# Substitutions in a minibinder against a Methylobacterium DUF6894 protein

The target was a DUF6894 family protein from an unclassified Methylobacterium.

Target sequence: MPLFRFHLRSLAGLESDDEGLQFPDLETAYLEACRAIPGMAIDFVRSGLNPMSYAFEITDAAGRRLIEVPFSERLRDGRRPRRPKRPRRPAPRTPPHERRSMAETVYHLRCSYRFADTRQGMAVDTRSVKARNADTAIAAAQKVCLDPPDMQLVSAFLISLEGTIVWSKHVPCEPAHWAEATRGVPRFAQV

Starting binder: SNEELYDLFLLPLISNYDEVLEYPDEDITEEIVDYFMENYPGYKDKEEVRKIYKEALEQIKKIER

Folding the sequences together gives this model.
């Protein structure tokens, strides 16, 4: 199984994960990172630290950056409770699907980008994709693969409302060149 | 346990920390405690629940942005 490293990025810099963990794929590593964030955020708050300024930077064994997971994205559920102190029910209670089943469900497309310059960290973009089913949502997500002018896509995950990754893309951001870094040509996908 | 309850309160406070830091509303405390008592029937001492919530709230106020 491949090894993934879970570095911790903050305003103070990057705290390296020298151990790493083995998972069958990046998707599994990402989901485990997401699962760990609430517990870590509690520990940070108990220690007087602000978890909202932290992020996981997931790399492979060689240190190639694969995805960034800001704690704020996993922890944030809204700015202020606009609802009159009625937290939502913890589990779906057989919601009447009549209209929602006919229409669409919501998927989240999460993209991680590397900056073209020496800027540390990654840019993360999250958007909603409404679709009747996973196949339609996947088709929509596959059309959203344009690199911004000063950034390169590194990974994209399409996540169902239930938290299942229904589609993913690891951009071979420098496919041959990056894969052949052992030949002493360590460049990102600049052509 | 009281430790578990404390952590249980920290999660939603972390999720909404921007509002908590800018909008500390004591009136909301009672409504949150009442909601908790209704949805977690294993906790019977409302005063203890209120105390633990206030402790969690004070901890959130101590962190920096």
């Amino acid at each position: 199984m491949p090894l993934f490293r879970f570095h911790l990025r903050s305003l103070a810099g990057l705290e390296s994960d020298d151990e790493g963990l083995q998972f069958p794929d990046l998707e599994t590593a990402y989901l485990e990172a997401c699962r760990a964030i609430p517990g870590m955020a509690i520990d940070f708050v108990r220690s007087g630290l602000n978890p909202m300024s932290y992020a996981f930077e997931i790399t492979d064994a060689a240190g190639r950056r694969l995805i960034e997971v800001p704690f704020s994205e996993r922890l944030r559920d809204g700015r202020r409770p606009r609802r009159p102190k009625r937290p939502r029910r913890p589990a779906p209670r057989t919601p009447p699907h009549e209209r929602r089943s006919m229409a669409e469900t919501v998927y989240h497309l999460r993209c991680s980008y590397r900056f073209a310059d020496t800027r540390q960290g990654m840019a993360v973009d999250t958007r909603s994709v409404k679709a009747r089913n996973a196949d339609t949502a996947i088709a929509a997500a596959q059309k959203v693969c344009l690199d911004p002018p000063d950034m390169q896509l590194v990974s994209a995950f399409l996540i169902s409302l239930e938290g299942t990754i229904v589609w993913s893309k690891h951009v071979p951001c420098e496919p041959a060149h990056w894969a052949e870094a052992t030949r002493g040509v360590p460049r990102f996908a600049q052509v | 346990s009281n430790e578990e309850l404390y952590d249980l309160f920290l999660l939603p406070l972390i999720s909404n920390y921007d509002e908590v830091l800018e909008y500390p509303d004591e009136d909301i405390t009672e409504e949150i405690v009442d909601y908790f008592m209704e949805n977690y029937p294993g906790y019977k001492d409302k005063e203890e629940v209120r105390k633990i919530y206030k402790e969690a709230l004070e901890q959130i106020k101590k962190i920096e942005r």

All structures and changes in binding described here were computed predictions, not measurements.

## L10I+D27G

Binder Leu10, in helix 1, rested against target Val45, while Asp27 sat in a loop without lasting target contact. Under L10I+D27G, the predicted interface became stronger, and this variant became the parent sequence. Ile10 reached both Ile42 and Val45 of the target. Binder Glu19 gained a salt bridge to target Arg80, and binder Ile14 lost target Ala41. The β-branched isoleucine may have fitted this hydrophobic patch better, though Gly27 could also have contributed.

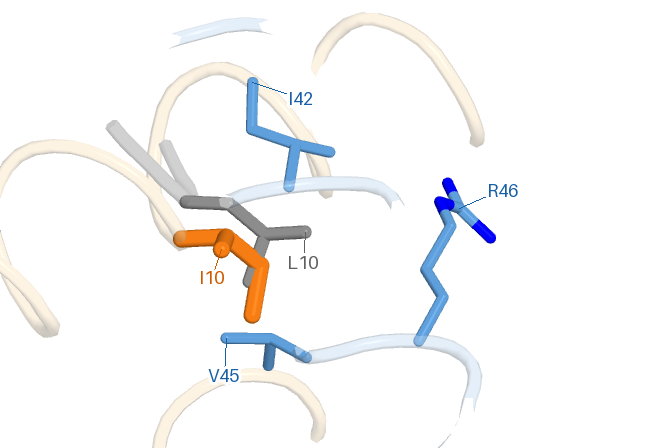
L10I beside target Ile42, Val45 and Arg46, with the old side chain gray, the new one orange and target residues blue. Dashes in these pictures mark polar contacts in a single prediction; only those that persist from model to model count as bonds in the text.

## Y6R+Y23F+R65Q

Binder Tyr6 lay against target Arg46, Tyr23 had no regular partner, and Arg65 grazed target Asn50. Together, these substitutions tended to worsen modelled binding. The binder shifted, its Arg6 found no steady contact, and its Glu3, Glu19 and Gln59 lost polar links to the target. Replacing an aromatic ring with a positive charge beside an arginine was a plausible cause.

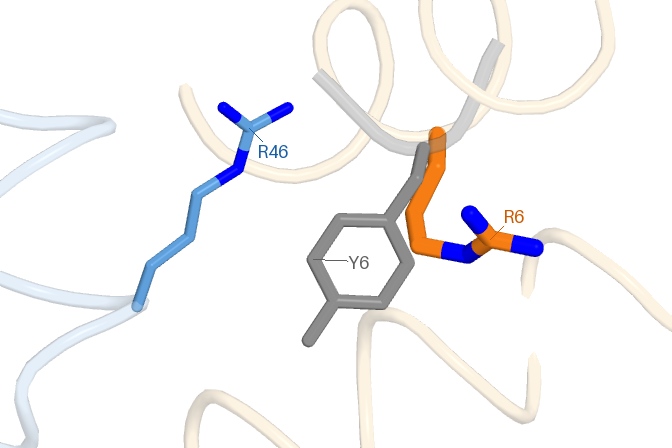
Y6R beside target Arg46.

## D7S+S15W

Binder Asp7 touched target Ile42 and formed a salt bridge with target Arg46; Ser15 hydrogen-bonded to the backbone of target Leu75. With D7S+S15W, the design was predicted to be a far poorer binder than the parent sequence. It could not be placed reliably, perhaps because of the missing charge, the bulky indole or both.

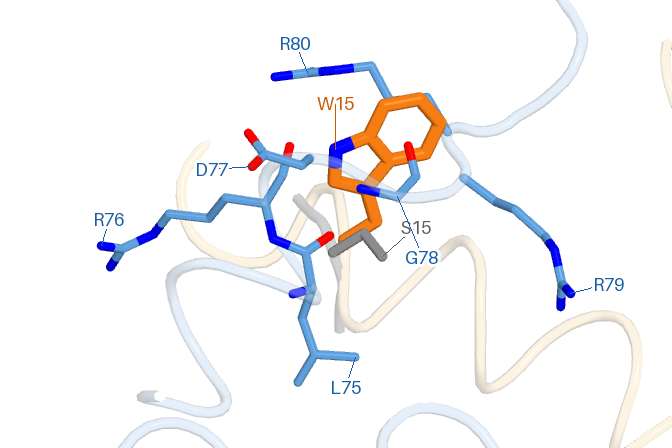
S15W laid onto the parent's pose, beside target Leu75 through Arg80.

## D7Y+Y35D

This variant replaced binder Asp7, the partner of target Arg46, and Tyr35 in helix 2, which leaned on target Arg83. The predicted interface became much weaker, with no dependable binding geometry. Tyrosine could not have preserved the salt bridge, and an acid at position 35 apparently did not compensate.

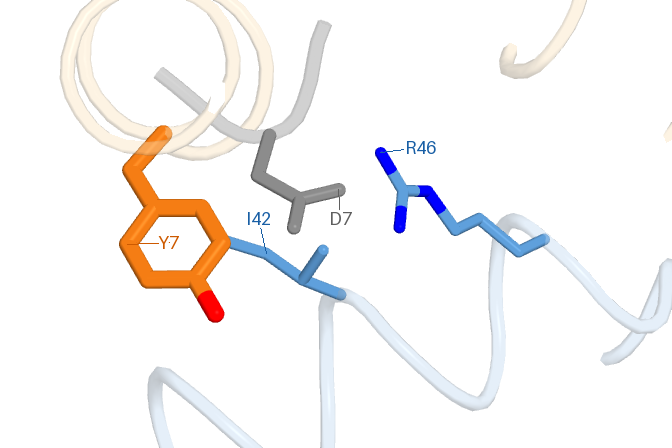
D7Y beside target Ile42 and Arg46.

## I10R+E31D+Y35H

Binder Ile10 covered target Ile42 and Val45, while binder Glu31 and Tyr35 met target Arg83. This combination sharply worsened computed binding and left the pose uncertain. A charge introduced at the hydrophobic patch was the likeliest problem, although the helix 2 substitutions could not be excluded.

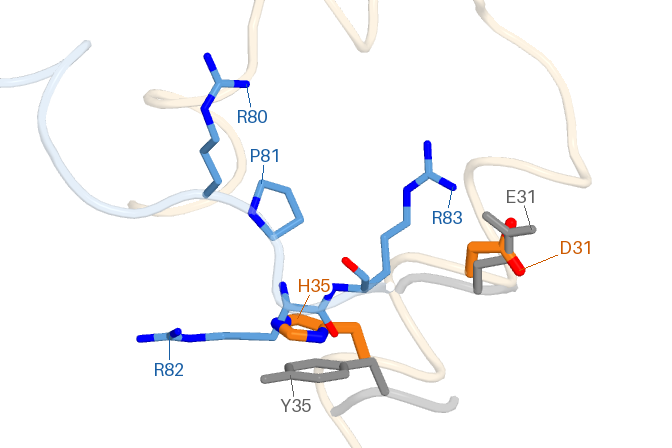
Y35H and E31D laid onto the parent's pose, beside target Arg80 through Arg83.

## I32M+E64T

Binder Ile32 brushed target Arg83, and Glu64 in helix 3 made a backbone hydrogen bond to target Asn50. The variant was expected to bind far more poorly than the parent sequence. No trustworthy pose emerged, and those modest contacts did not explain so large a drop.

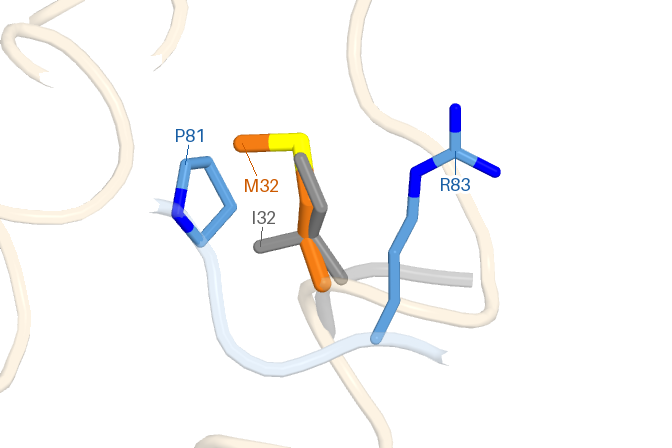
I32M laid onto the parent's pose, near target Pro81 and Arg83.

## L11A+Y35F

Binder Leu11 sat against target Pro38 and Ile42, and binder Tyr35 against target Arg83. Under L11A+Y35F, the modelled interface became much weaker and its arrangement unclear. Alanine was probably too short to replace leucine's hydrophobic contact, but losing the tyrosine hydroxyl may also have mattered.

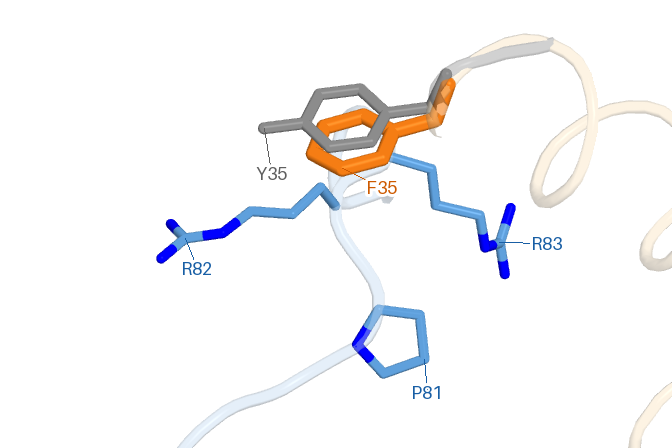
Y35F laid onto the parent's pose, near target Pro81, Arg82 and Arg83.

## P12F+D18S+Q59W

Binder Pro12 had no consistent target contact, Asp18 paired with target Arg76, and Gln59 both touched target Val45 and hydrogen-bonded to its backbone. These substitutions tended to reduce predicted binding. In a shifted pose, Phe12 found no partner, Ser18 hydrogen-bonded to target Arg76, and Trp59 lay on target Arg46. Binder Glu3 and Tyr6 lost that arginine, and Ile10 lost target Ile42. New contacts with target Leu75 and Pro81 apparently did not offset these losses and the missing salt bridge.

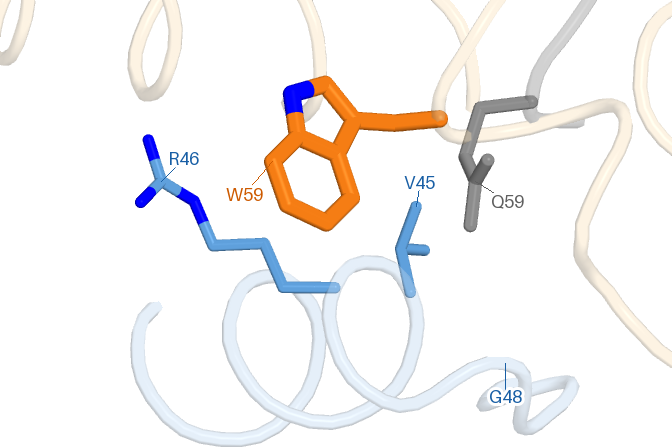
Q59W beside target Val45, Arg46 and Gly48.

## I10F+I32L+E64R

Binder Ile10 contacted target Ile42 and Val45, Ile32 skimmed target Arg83, and Glu64 had its backbone hydrogen bond to target Asn50. The prediction was for a much poorer binder than the parent sequence, without a reliable placement. Phenylalanine may have been too large for the patch, though either accompanying substitution could have contributed.

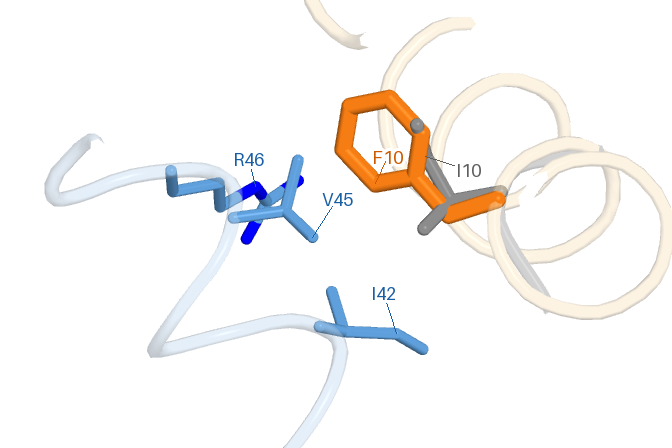
I10F beside target Ile42, Val45 and Arg46.

## I14V+N16P

Binder Ile14 nestled among target Val45, Pro51 and Met52, while binder Asn16 lightly touched target Arg79 through Pro81. Under I14V+N16P, the computed interface became far weaker and the pose doubtful. Proline could have distorted helix 1, and valine offered less hydrophobic surface.

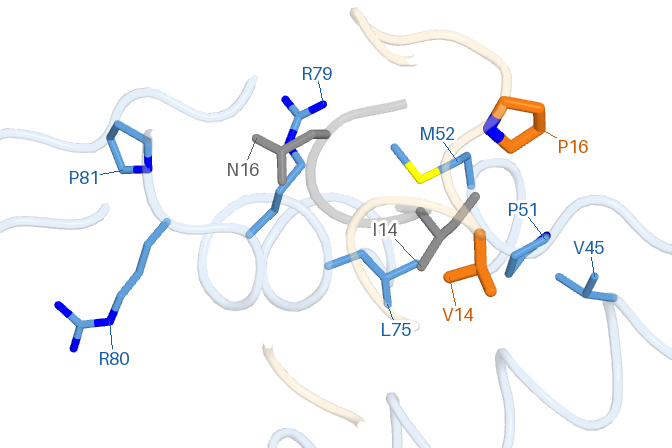
I14V and N16P with target Val45, Pro51, Met52, Leu75 and Arg79 through Pro81.

## Y6F+S15L+E64R

Binder Tyr6, Ser15 and Glu64 contacted target Arg46, Leu75 and Asn50, respectively. Replacing all three greatly worsened predicted binding, and no convincing complex formed in the model. Crowding at position 15 would fit the earlier tryptophan variant, but E64R had also appeared in a poor variant.

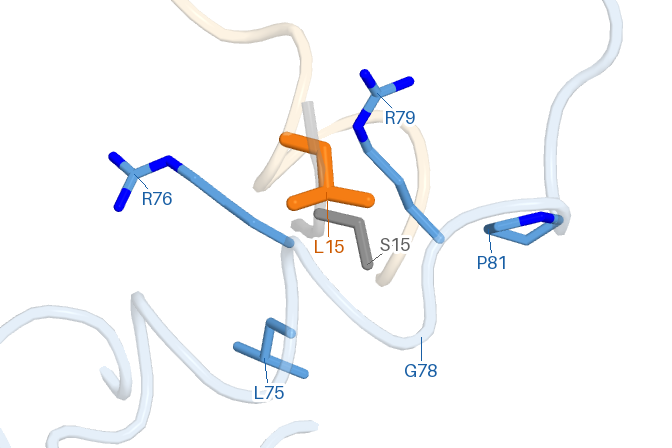
S15L beside target Leu75, Arg76, Gly78, Arg79 and Pro81.

## P12Y+N16Y

Binder Pro12 lacked a steady partner, and Asn16 only grazed target Arg79 through Pro81. With P12Y+N16Y, the design was predicted to bind better than the parent sequence and replaced it. The pose shifted, with Tyr12 just reaching target Pro81 and Arg82 and Tyr16 making no persistent contact. Binder Glu3 and Ser15 lost their hydrogen bonds to the target, so the contacts did not explain the gain. Removing a helical proline may have helped, although that had not sufficed in the variant containing P12F.

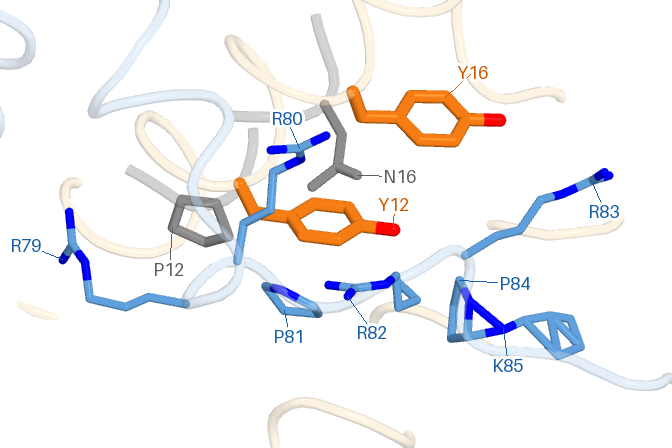
N16Y and P12Y beside target Arg79 through Lys85.

## I14Y+D18Y

Binder Ile14 now touched target Pro51 and Met52, while Asp18 met target Met52 and formed a salt bridge with target Arg76. Under I14Y+D18Y, the predicted interface became much weaker, with no credible pose. Tyr14 may have crowded its hydrophobic site, and Tyr18 removed the charge that complemented the arginine.

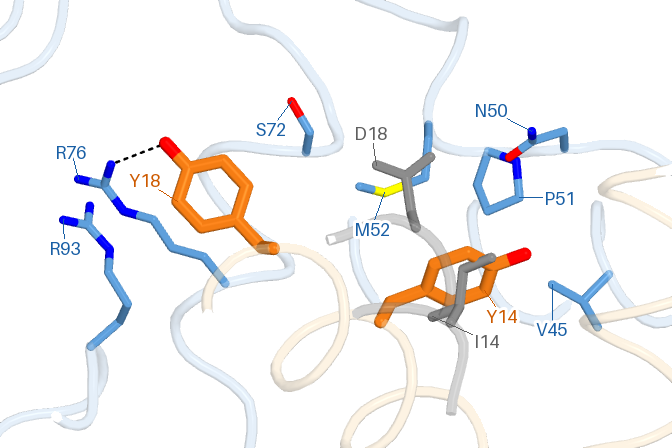
I14Y and D18Y among target residues including Pro51, Met52 and Arg76.

## I14L+Y23F+E64A

Binder Ile14 lay against target Pro51 and Met52, Tyr23 had no stable target contact, and Glu64 made backbone hydrogen bonds with target Gly48 and Asn50. This combination tended to improve modelled binding and became the parent sequence. Leu14 kept both contacts and added target Leu75, Phe23 stayed unengaged, and Ala64 only brushed target Asn50. Binder Tyr17 gained a hydrogen bond to that asparagine, and Glu3 recovered its backbone hydrogen bond to target Arg46. Leucine, branching farther from the backbone, may have filled the site better, but it was not tested alone.

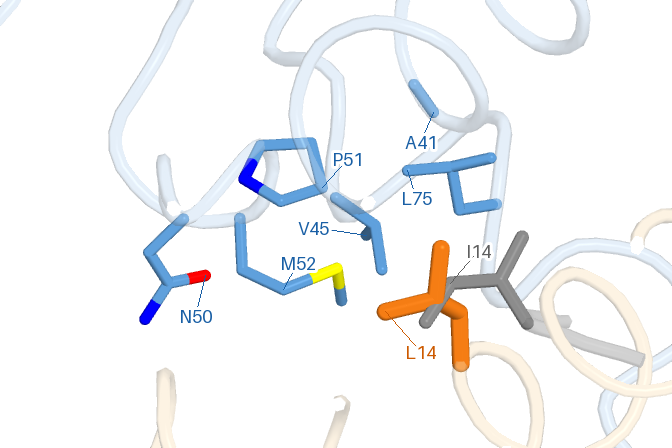
I14L among target Ala41, Val45, Asn50, Pro51, Met52 and Leu75.

## L14I+D18Y

Binder Leu14 spanned target Pro51, Met52 and Leu75, and binder Asp18 paired with target Arg76. The variant was expected to be a far poorer binder than the parent sequence. The binder moved: its Ile14 kept only target Met52, and its Tyr18 hydrogen-bonded to target Asn50 while lying against target Met52, Ile165 and Val166. Binder Tyr17 and Glu3 lost contacts. Since isoleucine had served in earlier parents, suspicion fell mainly on Tyr18 and the lost salt bridge.

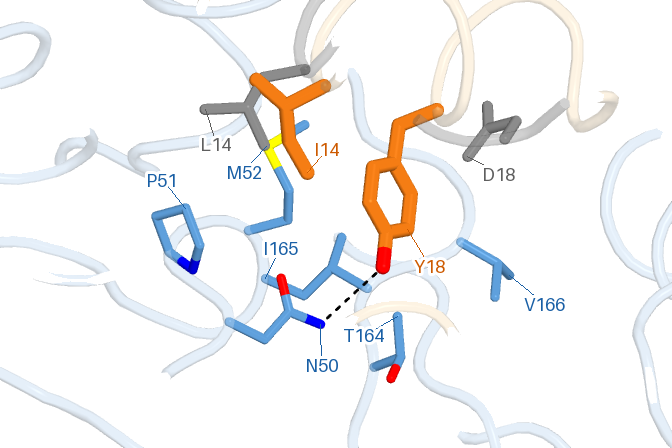
D18Y and L14I, with the old binder laid onto the new pose, near target Asn50 through Met52 and Thr164 through Val166.

## L11V+L14F

Binder Leu11 covered target Pro38 and Ile42, and binder Leu14 met target Pro51, Met52 and Leu75. Under L11V+L14F, the computed interface became far weaker and its geometry unresolved. Both positions stayed hydrophobic, suggesting that shape mattered: valine may have been too short, or phenylalanine too bulky.

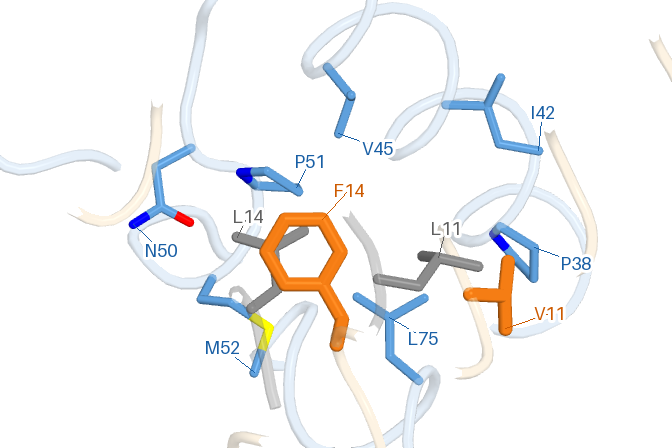
L14F and L11V with target residues including Pro38, Ile42, Pro51, Met52 and Leu75.

## L10I+P12Y+I14L+N16Y+Y23F+D27G+E64A

The best design carried these substitutions and was predicted to bind far better than the starting binder, with a confidently modelled interface.

Final binder: SNEELYDLFILYLLSYYDEVLEFPDEGITEEIVDYFMENYPGYKDKEEVRKIYKEALEQIKKIAR

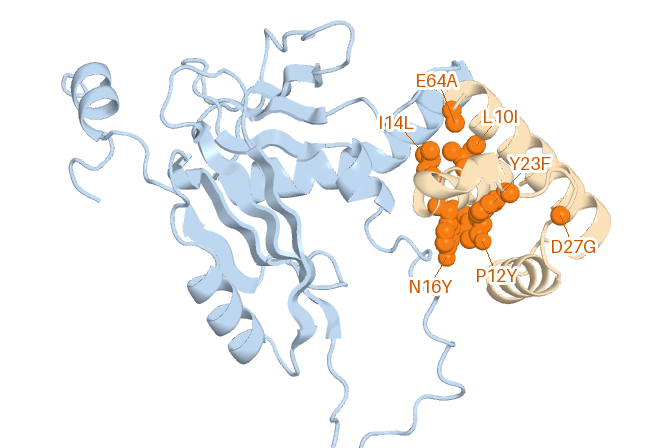
The final complex, with the target pale blue, the binder pale orange and side chains that differ from the start as orange spheres.

## What the predictions favored

The predictions favored medium-sized aliphatic side chains along binder helix 1: Ile10 on target Ile42 and Val45, Leu11 on target Pro38 and Ile42, and Leu14 among target Pro51, Met52 and Leu75. From helix 3, binder Gln59, Ile60 and Ile63 closed around target Val45, with the glutamine also bonding to its backbone.

Around this center, they favored acids at binder positions 7 and 18, opposite target Arg46 and Arg76, and a small serine at 15. Binder tyrosines lined the rest of the final interface: Tyr6 on target Arg46, Tyr17 at target Asn50 and Met52, and Tyr12, Tyr16 and Tyr35 along the target's arginine- and proline-rich loop.

The predictions disfavored variants that removed either acid, shortened position 11, placed arginine at 6 or 10, put aromatic rings at 10, 14 or 59, enlarged position 15, replaced Tyr35 or introduced proline at 16. Every variant combined substitutions, so each of these preferences remained an inference.